Variants of an antibody Fv against a lactose/cellobiose transporter subunit

The target was subunit IIA of the PTS lactose/cellobiose transporter from Bacillota: MSNNEYLTSISMKIIWHSGNARTKANKALDELAEHKFDRAKELMEEARNEIILAHQAQTKIIQEEASGEHYEPSLLFSHAQDTLMTIMSELNITEKLIMLFETLENKR

The starting antibody Fv was: VH: QVQLQESGPGLVKPSQTLSLTCSFSGFSIANLDSAEGWIRQPSGKGLEWLAHIYAGDLVFYNPSLKSRLTISKDTSKNQVSLKITSVTAADTAVYFCAHQNLLDPNLNYWGQGTLVTVSS VL: DIQMTQSTSSLSASVGDRVTITCRASQSINGYFNWYQQKPGKAVKLLIYYATSLASGVPSRFSGSGSGTDYTLTISSLQQEDFATYFCQQNSFESSTFGQGTKLEIK

Predicted complex (target, then binder):
Amino acid sequence: MSNNEYLTSISMKIIWHSGNARTKANKALDELAEHKFDRAKELMEEARNEIILAHQAQTKIIQEEASGEHYEPSLLFSHAQDTLMTIMSELNITEKLIMLFETLENKR
Amino acid sequence: QVQLQESGPGLVKPSQTLSLTCSFSGFSIANLDSAEGWIRQPSGKGLEWLAHIYAGDLVFYNPSLKSRLTISKDTSKNQVSLKITSVTAADTAVYFCAHQNLLDPNLNYWGQGTLVTVSS
Amino acid sequence: DIQMTQSTSSLSASVGDRVTITCRASQSINGYFNWYQQKPGKAVKLLIYYATSLASGVPSRFSGSGSGTDYTLTISSLQQEDFATYFCQQNSFESSTFGQGTKLEIK
């Protein structure tokens, strides 16, 4: 497998795990709408685990370049990193929403 | 309203090239997160993966068939094509196209399949 | 080249039964693994993605488990509409391999 093929495979994994995380976060919002706070928090933990896998894949490429591997510039890898960062922000916002709605429900 | 439709010759003579096209409706295959593939199933047998195509014409083939396969994507027609050269009776199968959105695992779609028979 | 083995090609069960279908990979695949349902005359349907995640619109009686080389699809209470052939798939983005299928027959 060439370095370019490997970088492509890693990029696809970053996108895939990021998308899995977003899917779980969206499902957590659906559970939140039904006042199922514990289930929403469980889904967010699963979403965070997917983000960890995506972030580890990105970090591995960065560390390999630092240790002497050479990767050609890749628009697909840039897209993968943008996707990861955007979805991390979505997860952060979703966690805040769950916390805020739970706080409001407890004050009723 | 999502539909994948395989189109092929039905009957192909040995040694000829088999050409297949998949037409997509209800969504676009023209984005960086779109993945398409071809899978075949001989009668009464399991599924055999043939090829994947991703954005930027990044292609991967089943290693045992790689020398005979060509996959291509035409995003302006919303179509994916597969060619198999030098066909034999072993290439007789139902051929499926499939789509996976890499960013939404729930967007996984298969066509109904089209039968291709290789016979003299 | 990763091979996927479904050791049971056919099994029979009754409505209401708990059914388990197994799939084994020839090497560790780190959860890049899906389950599909195939019915005659219908498009193949994704049931489980990334080994354990239930696809949208799939009834909650379906679940996936496993890691490494050993993966399992469970139907907790079999229904008439669950008569089908079930395929496992490993899917790296560079290649894919399917199991040979398990045909589930309802008595």

The site was largely helical. At the start, the heavy chain covered target Met12, Ile15 and Trp16 and reached across to His79 and Thr83, while the light chain shared Met12 and Trp16 and met polar neighbours such as Lys13, His17 and Glu50. Binder residues are marked heavy or light and numbered sequentially along each chain; unmarked residues belong to the target. All structures and binding effects here were computed rather than measured, and they may be mistaken.

1. With heavy p.Asp33Arg/heavy p.Leu102Lys/light p.Phe93Asn, the Fv was predicted to bind far more weakly than the start. Heavy Asp33 had hydrogen-bonded to His79, heavy Leu102 had rested on Met12 and Ile15, and light Phe93 had covered Met12, Lys13 and Trp16. The variant could not be placed reliably, so its contacts were unknown, but charged and polar replacements probably suited this greasy patch poorly. The start remained the working design, on which the next swaps were made.

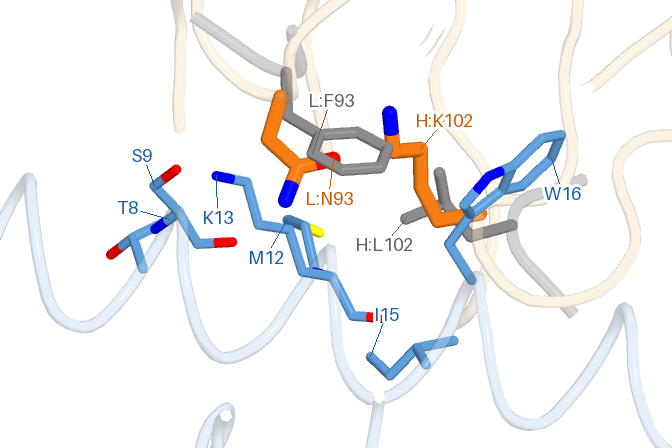
Light p.Phe93Asn/heavy p.Leu102Lys near Met12, Ile15 and Trp16, with the variant laid onto the earlier pose, old side chains in gray, new ones in orange and target residues in blue. Throughout, dashed lines are the polar contacts of just the one model drawn; some don't hold up in repeat predictions, and the text doesn't count them.

2. The modelled interface deteriorated with heavy p.Asn106Leu/light p.Tyr49Arg/light p.Glu94Thr. Light Arg49 bonded to Asn20 but gave up the tyrosine's contact with Trp16. Light Thr94 still touched Ser9, without the glutamate's hydrogen bond, and heavy Leu106 found no lasting partner. Light Ser53 also lost its bond to Lys24. These losses apparently outweighed the gains, and the swaps were dropped.

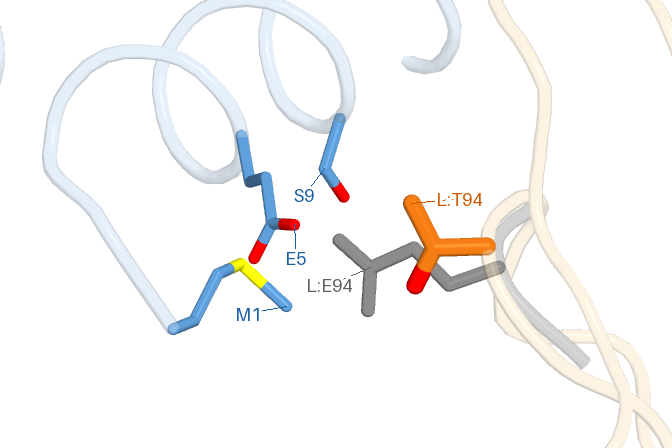
Light p.Glu94Thr beside Met1, Glu5 and Ser9.

3. The set heavy p.Leu102Met/light p.Tyr50Asn/light p.Phe93Trp was predicted to be harmless, though no better. Heavy Met102 and light Trp93 kept their predecessors' partners and added Trp16 and Ser9, respectively. The pose shifted, and light Asn50 lay on Thr23 instead of His17 and Glu50. The patch around Met12 seemed to accept other large nonpolar side chains, but the working design stayed as it was.

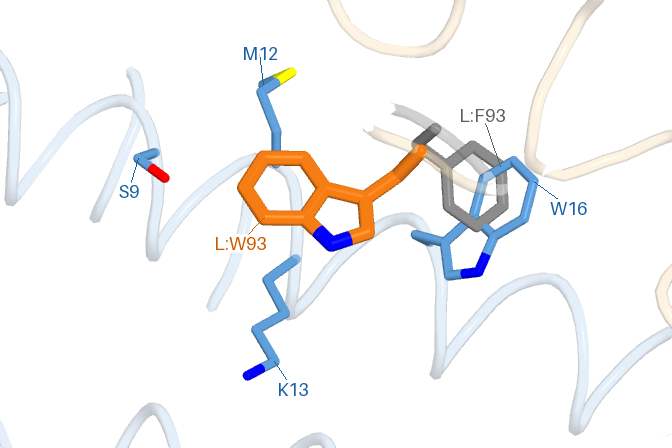
Light p.Phe93Trp with Ser9, Met12, Lys13 and Trp16, the old binder laid onto the new pose.

4. The swaps heavy p.Leu32Tyr/heavy p.Asp33Ile/heavy p.Tyr54Val were predicted to be very harmful and were not kept. Heavy Leu32 and heavy Asp33 had both met His79, and heavy Tyr54 had leaned on Met12. No dependable pose emerged to explain the result, although isoleucine could not have supplied the aspartate's side-chain hydrogen bond.

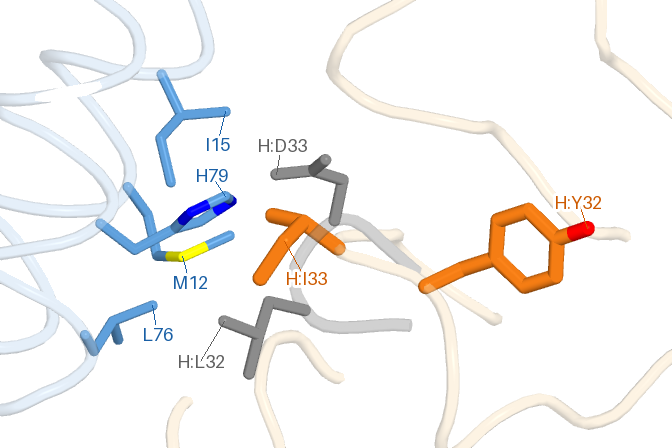
Heavy p.Asp33Ile/heavy p.Leu32Tyr near Met12, Ile15, Leu76 and His79.

5. The variant heavy p.Leu58Phe/heavy p.Leu103Glu/light p.Tyr50His/light p.Phe93Ile was predicted to bind much more weakly. In a shifted pose, heavy Glu103 formed a salt bridge with Arg22 but abandoned Ile15 and Gly19, and light Ile93 no longer reached Lys13. Heavy Phe58 spread along the target from Glu5 to Met12, and light His50 bonded to Asn20. Lost packing, including some around Trp16, may have cost more than these additions returned, and the start was retained.

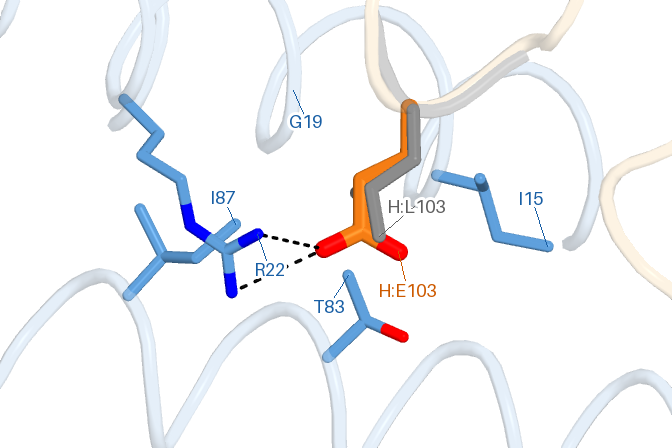
Heavy p.Leu103Glu among Ile15, Gly19, Arg22, Thr83 and Ile87.

6. With heavy p.Tyr54Lys/light p.Ser53Asn, the modelled interface improved. Heavy Lys54 still lay against Met12, presumably through its hydrocarbon stem, while light Asn53 gave up the serine's bond to Lys24 and only grazed Thr23 and Lys27. Neither local change explained the gain. It may have come from a shift in pose that brought heavy Ala55 onto Met12 and Leu76, and heavy Leu32 onto Leu76. This became the working design.

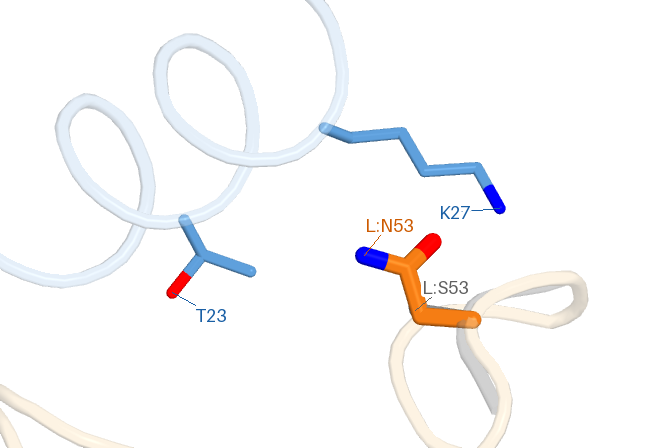
Light p.Ser53Asn near Thr23 and Lys27, the old binder laid onto the new pose.

7. The pair heavy p.Asp33Glu/heavy p.Leu103Trp was predicted to be strongly harmful. Heavy Glu33 preserved the hydrogen bond to His79 but no longer nestled against it. Heavy Trp103 added Gly19, Arg22 and Ile87 to the leucine's Ile15 and Thr83, yet heavy Leu102 came off Ile15 and heavy Ala55 off Leu76. The larger side chains may have displaced their neighbours, and neither was carried forward.

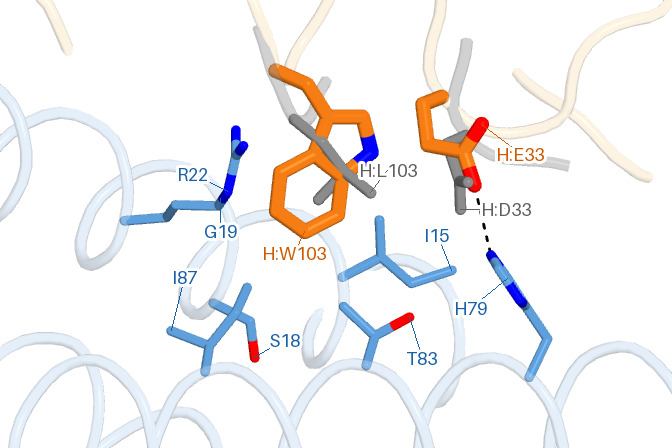
Heavy p.Leu103Trp/heavy p.Asp33Glu with Ile15, Arg22, His79, Thr83 and Ile87.

8. Carrying heavy p.Leu103Ile/heavy p.Pro105Arg/light p.Tyr32Phe, the Fv was predicted to bind more tightly. Where heavy Pro105 had touched only Thr23, heavy Arg105 ran along Gly19, Asn20 and Thr23 and hydrogen-bonded to Asn20 and the backbone of Trp16. Heavy Ile103 moved onto Gly19 and Ile87, its backbone bonding to Arg22, and light Phe32 left Asn20 and Glu50 for Trp16. Arginine's hydrogen-bond donors, absent from proline, were a plausible cause, though this round did not isolate them. All three swaps entered the working design.

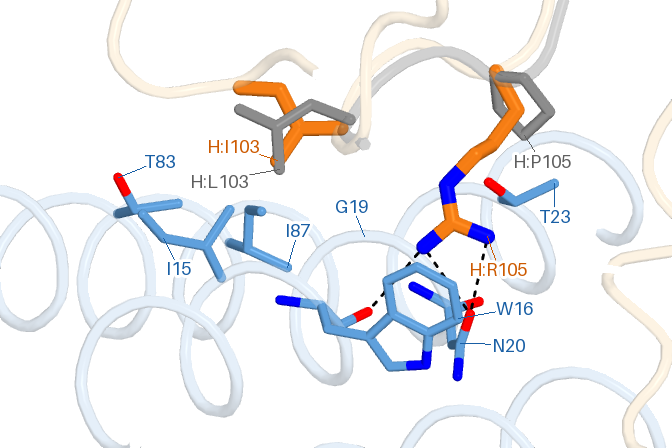
Heavy p.Leu103Ile/heavy p.Pro105Arg beside Trp16, Gly19, Asn20, Thr23 and Ile87.

9. The modelled interface deteriorated sharply under heavy p.Gly56Met/light p.Asn30Lys/light p.Ser92Met. The original residues had only brushed the target. The variant adopted a different pose, with heavy Met56 on Lys96, a backbone hydrogen bond joining light Met92 and Asn49, and light Lys30 unpartnered. Perhaps the longer side chains had no room in the previous arrangement. They were discarded.

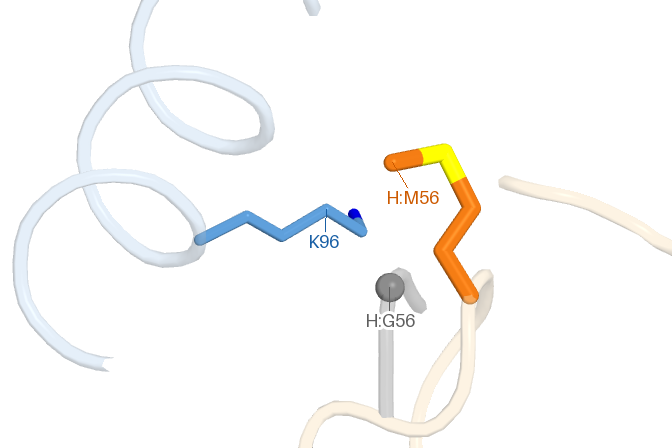
Heavy p.Gly56Met with Lys96, the old binder laid onto the new pose.

10. With heavy p.Ala55Trp/light p.Asn53Trp, binding was predicted to be far weaker. Heavy Trp55 reached only the alanine's partners, Met12 and Leu76, while light Trp53 extended from Lys27 to Asn26 and Asp30. Heavy Arg105 traded its packing on Gly19 and Asn20 for Trp16, and light Tyr49 lost Thr23. The bulk seemed to disturb the surrounding fit, and the working design was unchanged.

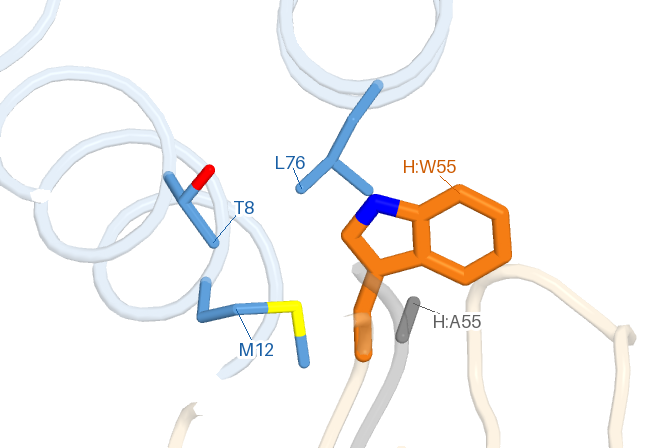
Heavy p.Ala55Trp next to Thr8, Met12 and Leu76.

11. Together, heavy p.Asp33Lys/heavy p.Leu102Tyr were predicted to be very harmful. Heavy Lys33 stretched over Ile15, His79 and Thr83 but made no hydrogen bond to His79, and heavy Tyr102 added Met12 to Ile15 and Trp16. Broader contact apparently could not replace a well-matched polar interaction, though the tyrosine may have shared the blame. Both were left behind.

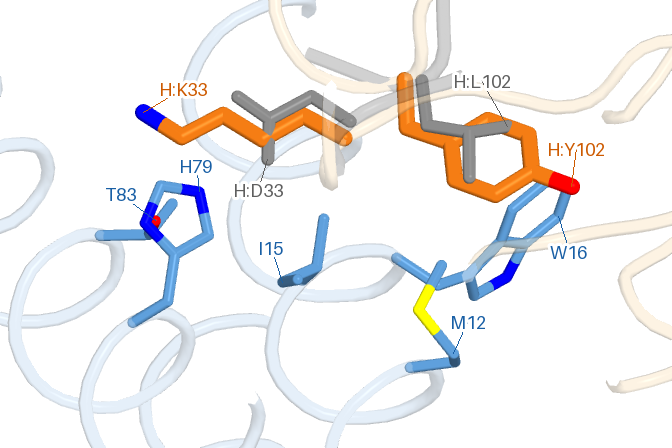
Heavy p.Leu102Tyr/heavy p.Asp33Lys among Met12, Ile15, Trp16, His79 and Thr83.

12. The combination heavy p.Lys54Tyr/heavy p.Ile103Leu/heavy p.Leu107Ile/light p.Phe32Tyr was predicted to be helpful. Heavy Leu103 returned to Ile15 and Thr83 while keeping the backbone bond to Arg22. Light Tyr32, its hydroxyl restored, left Trp16 and hydrogen-bonded to Glu50, which light Tyr50 now also bonded. Heavy Tyr54 held Met12 without the lysine's contact with Trp16, and heavy Ile107, like the leucine before it, had no stable partner. The bonds around Glu50 and the leucine's fit may both have contributed. This became the working design.

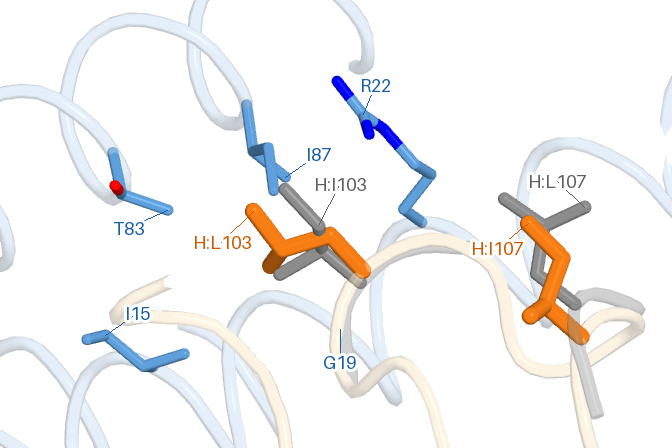
Heavy p.Ile103Leu/heavy p.Leu107Ile, shown with Ile15, Gly19, Arg22, Thr83 and Ile87.

13. With heavy p.Arg105Tyr/light p.Tyr32Asn, the modelled interface held roughly steady. Heavy Tyr105 lost the arginine's hold on Trp16 but still bonded to Asn20 and lay along Gly19 and Thr23. Light Asn32 turned to Trp16 and Asn20, and light Asn30 took over bonding to Glu50 from the light-chain tyrosines. One polar network seemed to substitute for another, and the working design was kept.

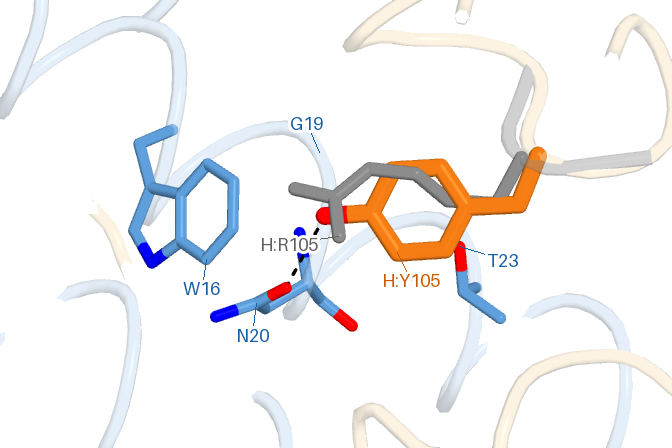
Heavy p.Arg105Tyr beside Trp16, Gly19, Asn20 and Thr23.

14. The Fv bearing heavy p.Asp33Phe/heavy p.Tyr54Phe/light p.Asn53Ser was predicted to bind far more weakly. Heavy Phe33 covered Ile15, His79 and Thr83 without a hydrogen bond, while heavy Leu103 lost Ile15 and Thr83, suggesting competition for the same surface. Heavy Phe54 added Trp16, light Ser53 stayed on Lys27, and light Tyr50 lost its bond to Glu50. None of the swaps was retained.

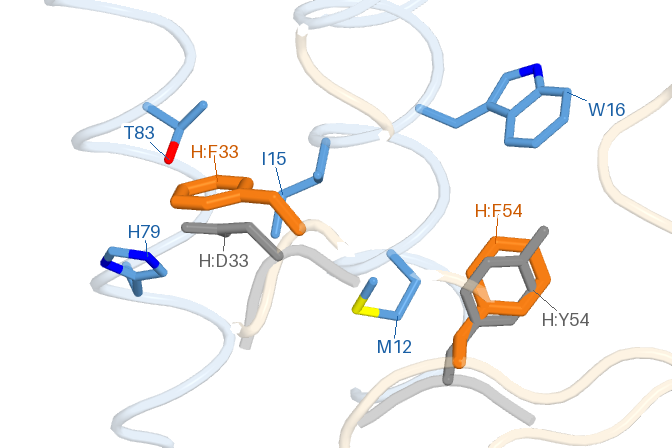
Heavy p.Asp33Phe/heavy p.Tyr54Phe with Met12, Ile15, Trp16, His79 and Thr83.

15. Under heavy p.Leu103Asp/light p.Thr52Glu, the modelled interface deteriorated. Heavy Asp103 formed a salt bridge with Arg22 but surrendered Ile15, Thr83 and the backbone bond. Light Glu52 kept its backbone bond to Lys27 and gained salt bridges with Lys24 and Arg39. As in round 5, charge pairing probably failed to repay the lost nonpolar contact, and the pair was dropped.

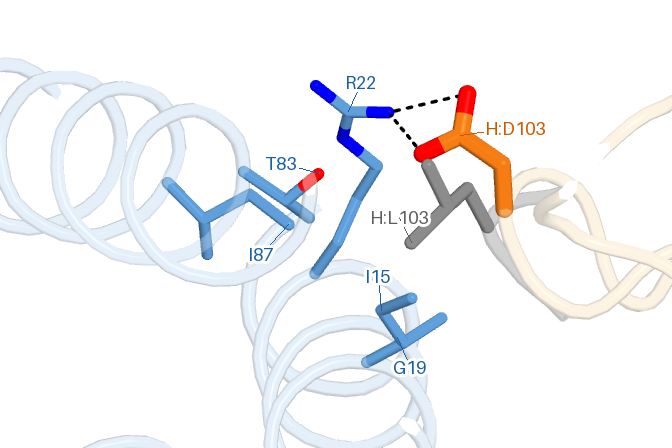
Heavy p.Leu103Asp among Ile15, Gly19, Arg22, Thr83 and Ile87.

The best design overall was the working design from round 12: VH: QVQLQESGPGLVKPSQTLSLTCSFSGFSIANLDSAEGWIRQPSGKGLEWLAHIYAGDLVFYNPSLKSRLTISKDTSKNQVSLKITSVTAADTAVYFCAHQNLLDRNINYWGQGTLVTVSS VL: DIQMTQSTSSLSASVGDRVTITCRASQSINGYFNWYQQKPGKAVKLLIYYATNLASGVPSRFSGSGSGTDYTLTISSLQQEDFATYFCQQNSFESSTFGQGTKLEIK

It differed from the start by heavy p.Pro105Arg/heavy p.Leu107Ile/light p.Ser53Asn and was predicted to bind far more tightly, with a confidently modelled interface.

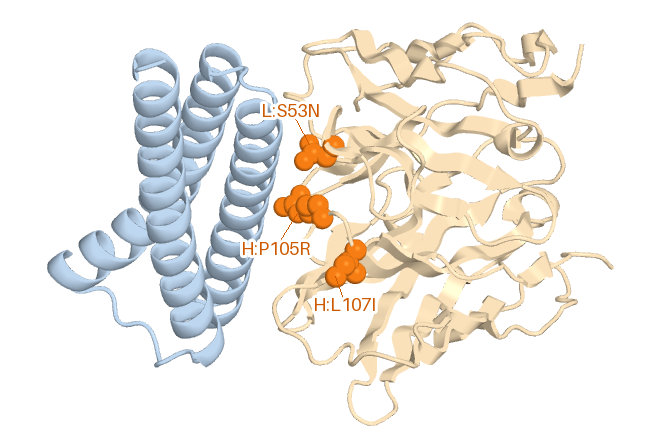
The whole final complex, with the target in pale blue, the binder in pale orange and the side chains that differ from the start as orange spheres.

Because every round combined swaps, the preferences at single positions remained inferences. The predictions favored nonpolar cover over Met12, Ile15 and Trp16, with leucine or methionine at heavy 102 and an aromatic ring at light 93, together with leucine or isoleucine at heavy 103. Around that core they favored specific hydrogen bonds: aspartate at heavy 33 for His79, a long donor such as arginine or tyrosine at heavy 105 for Asn20, and donors such as light Tyr32 and light Tyr50 for Glu50. They disfavored every variant that replaced heavy Asp33, those with an acid or tryptophan at heavy 103, and those with bulk at heavy Ala55 or heavy Gly56. On this surface, the predictions favored a close fit over extra salt bridges or sheer size.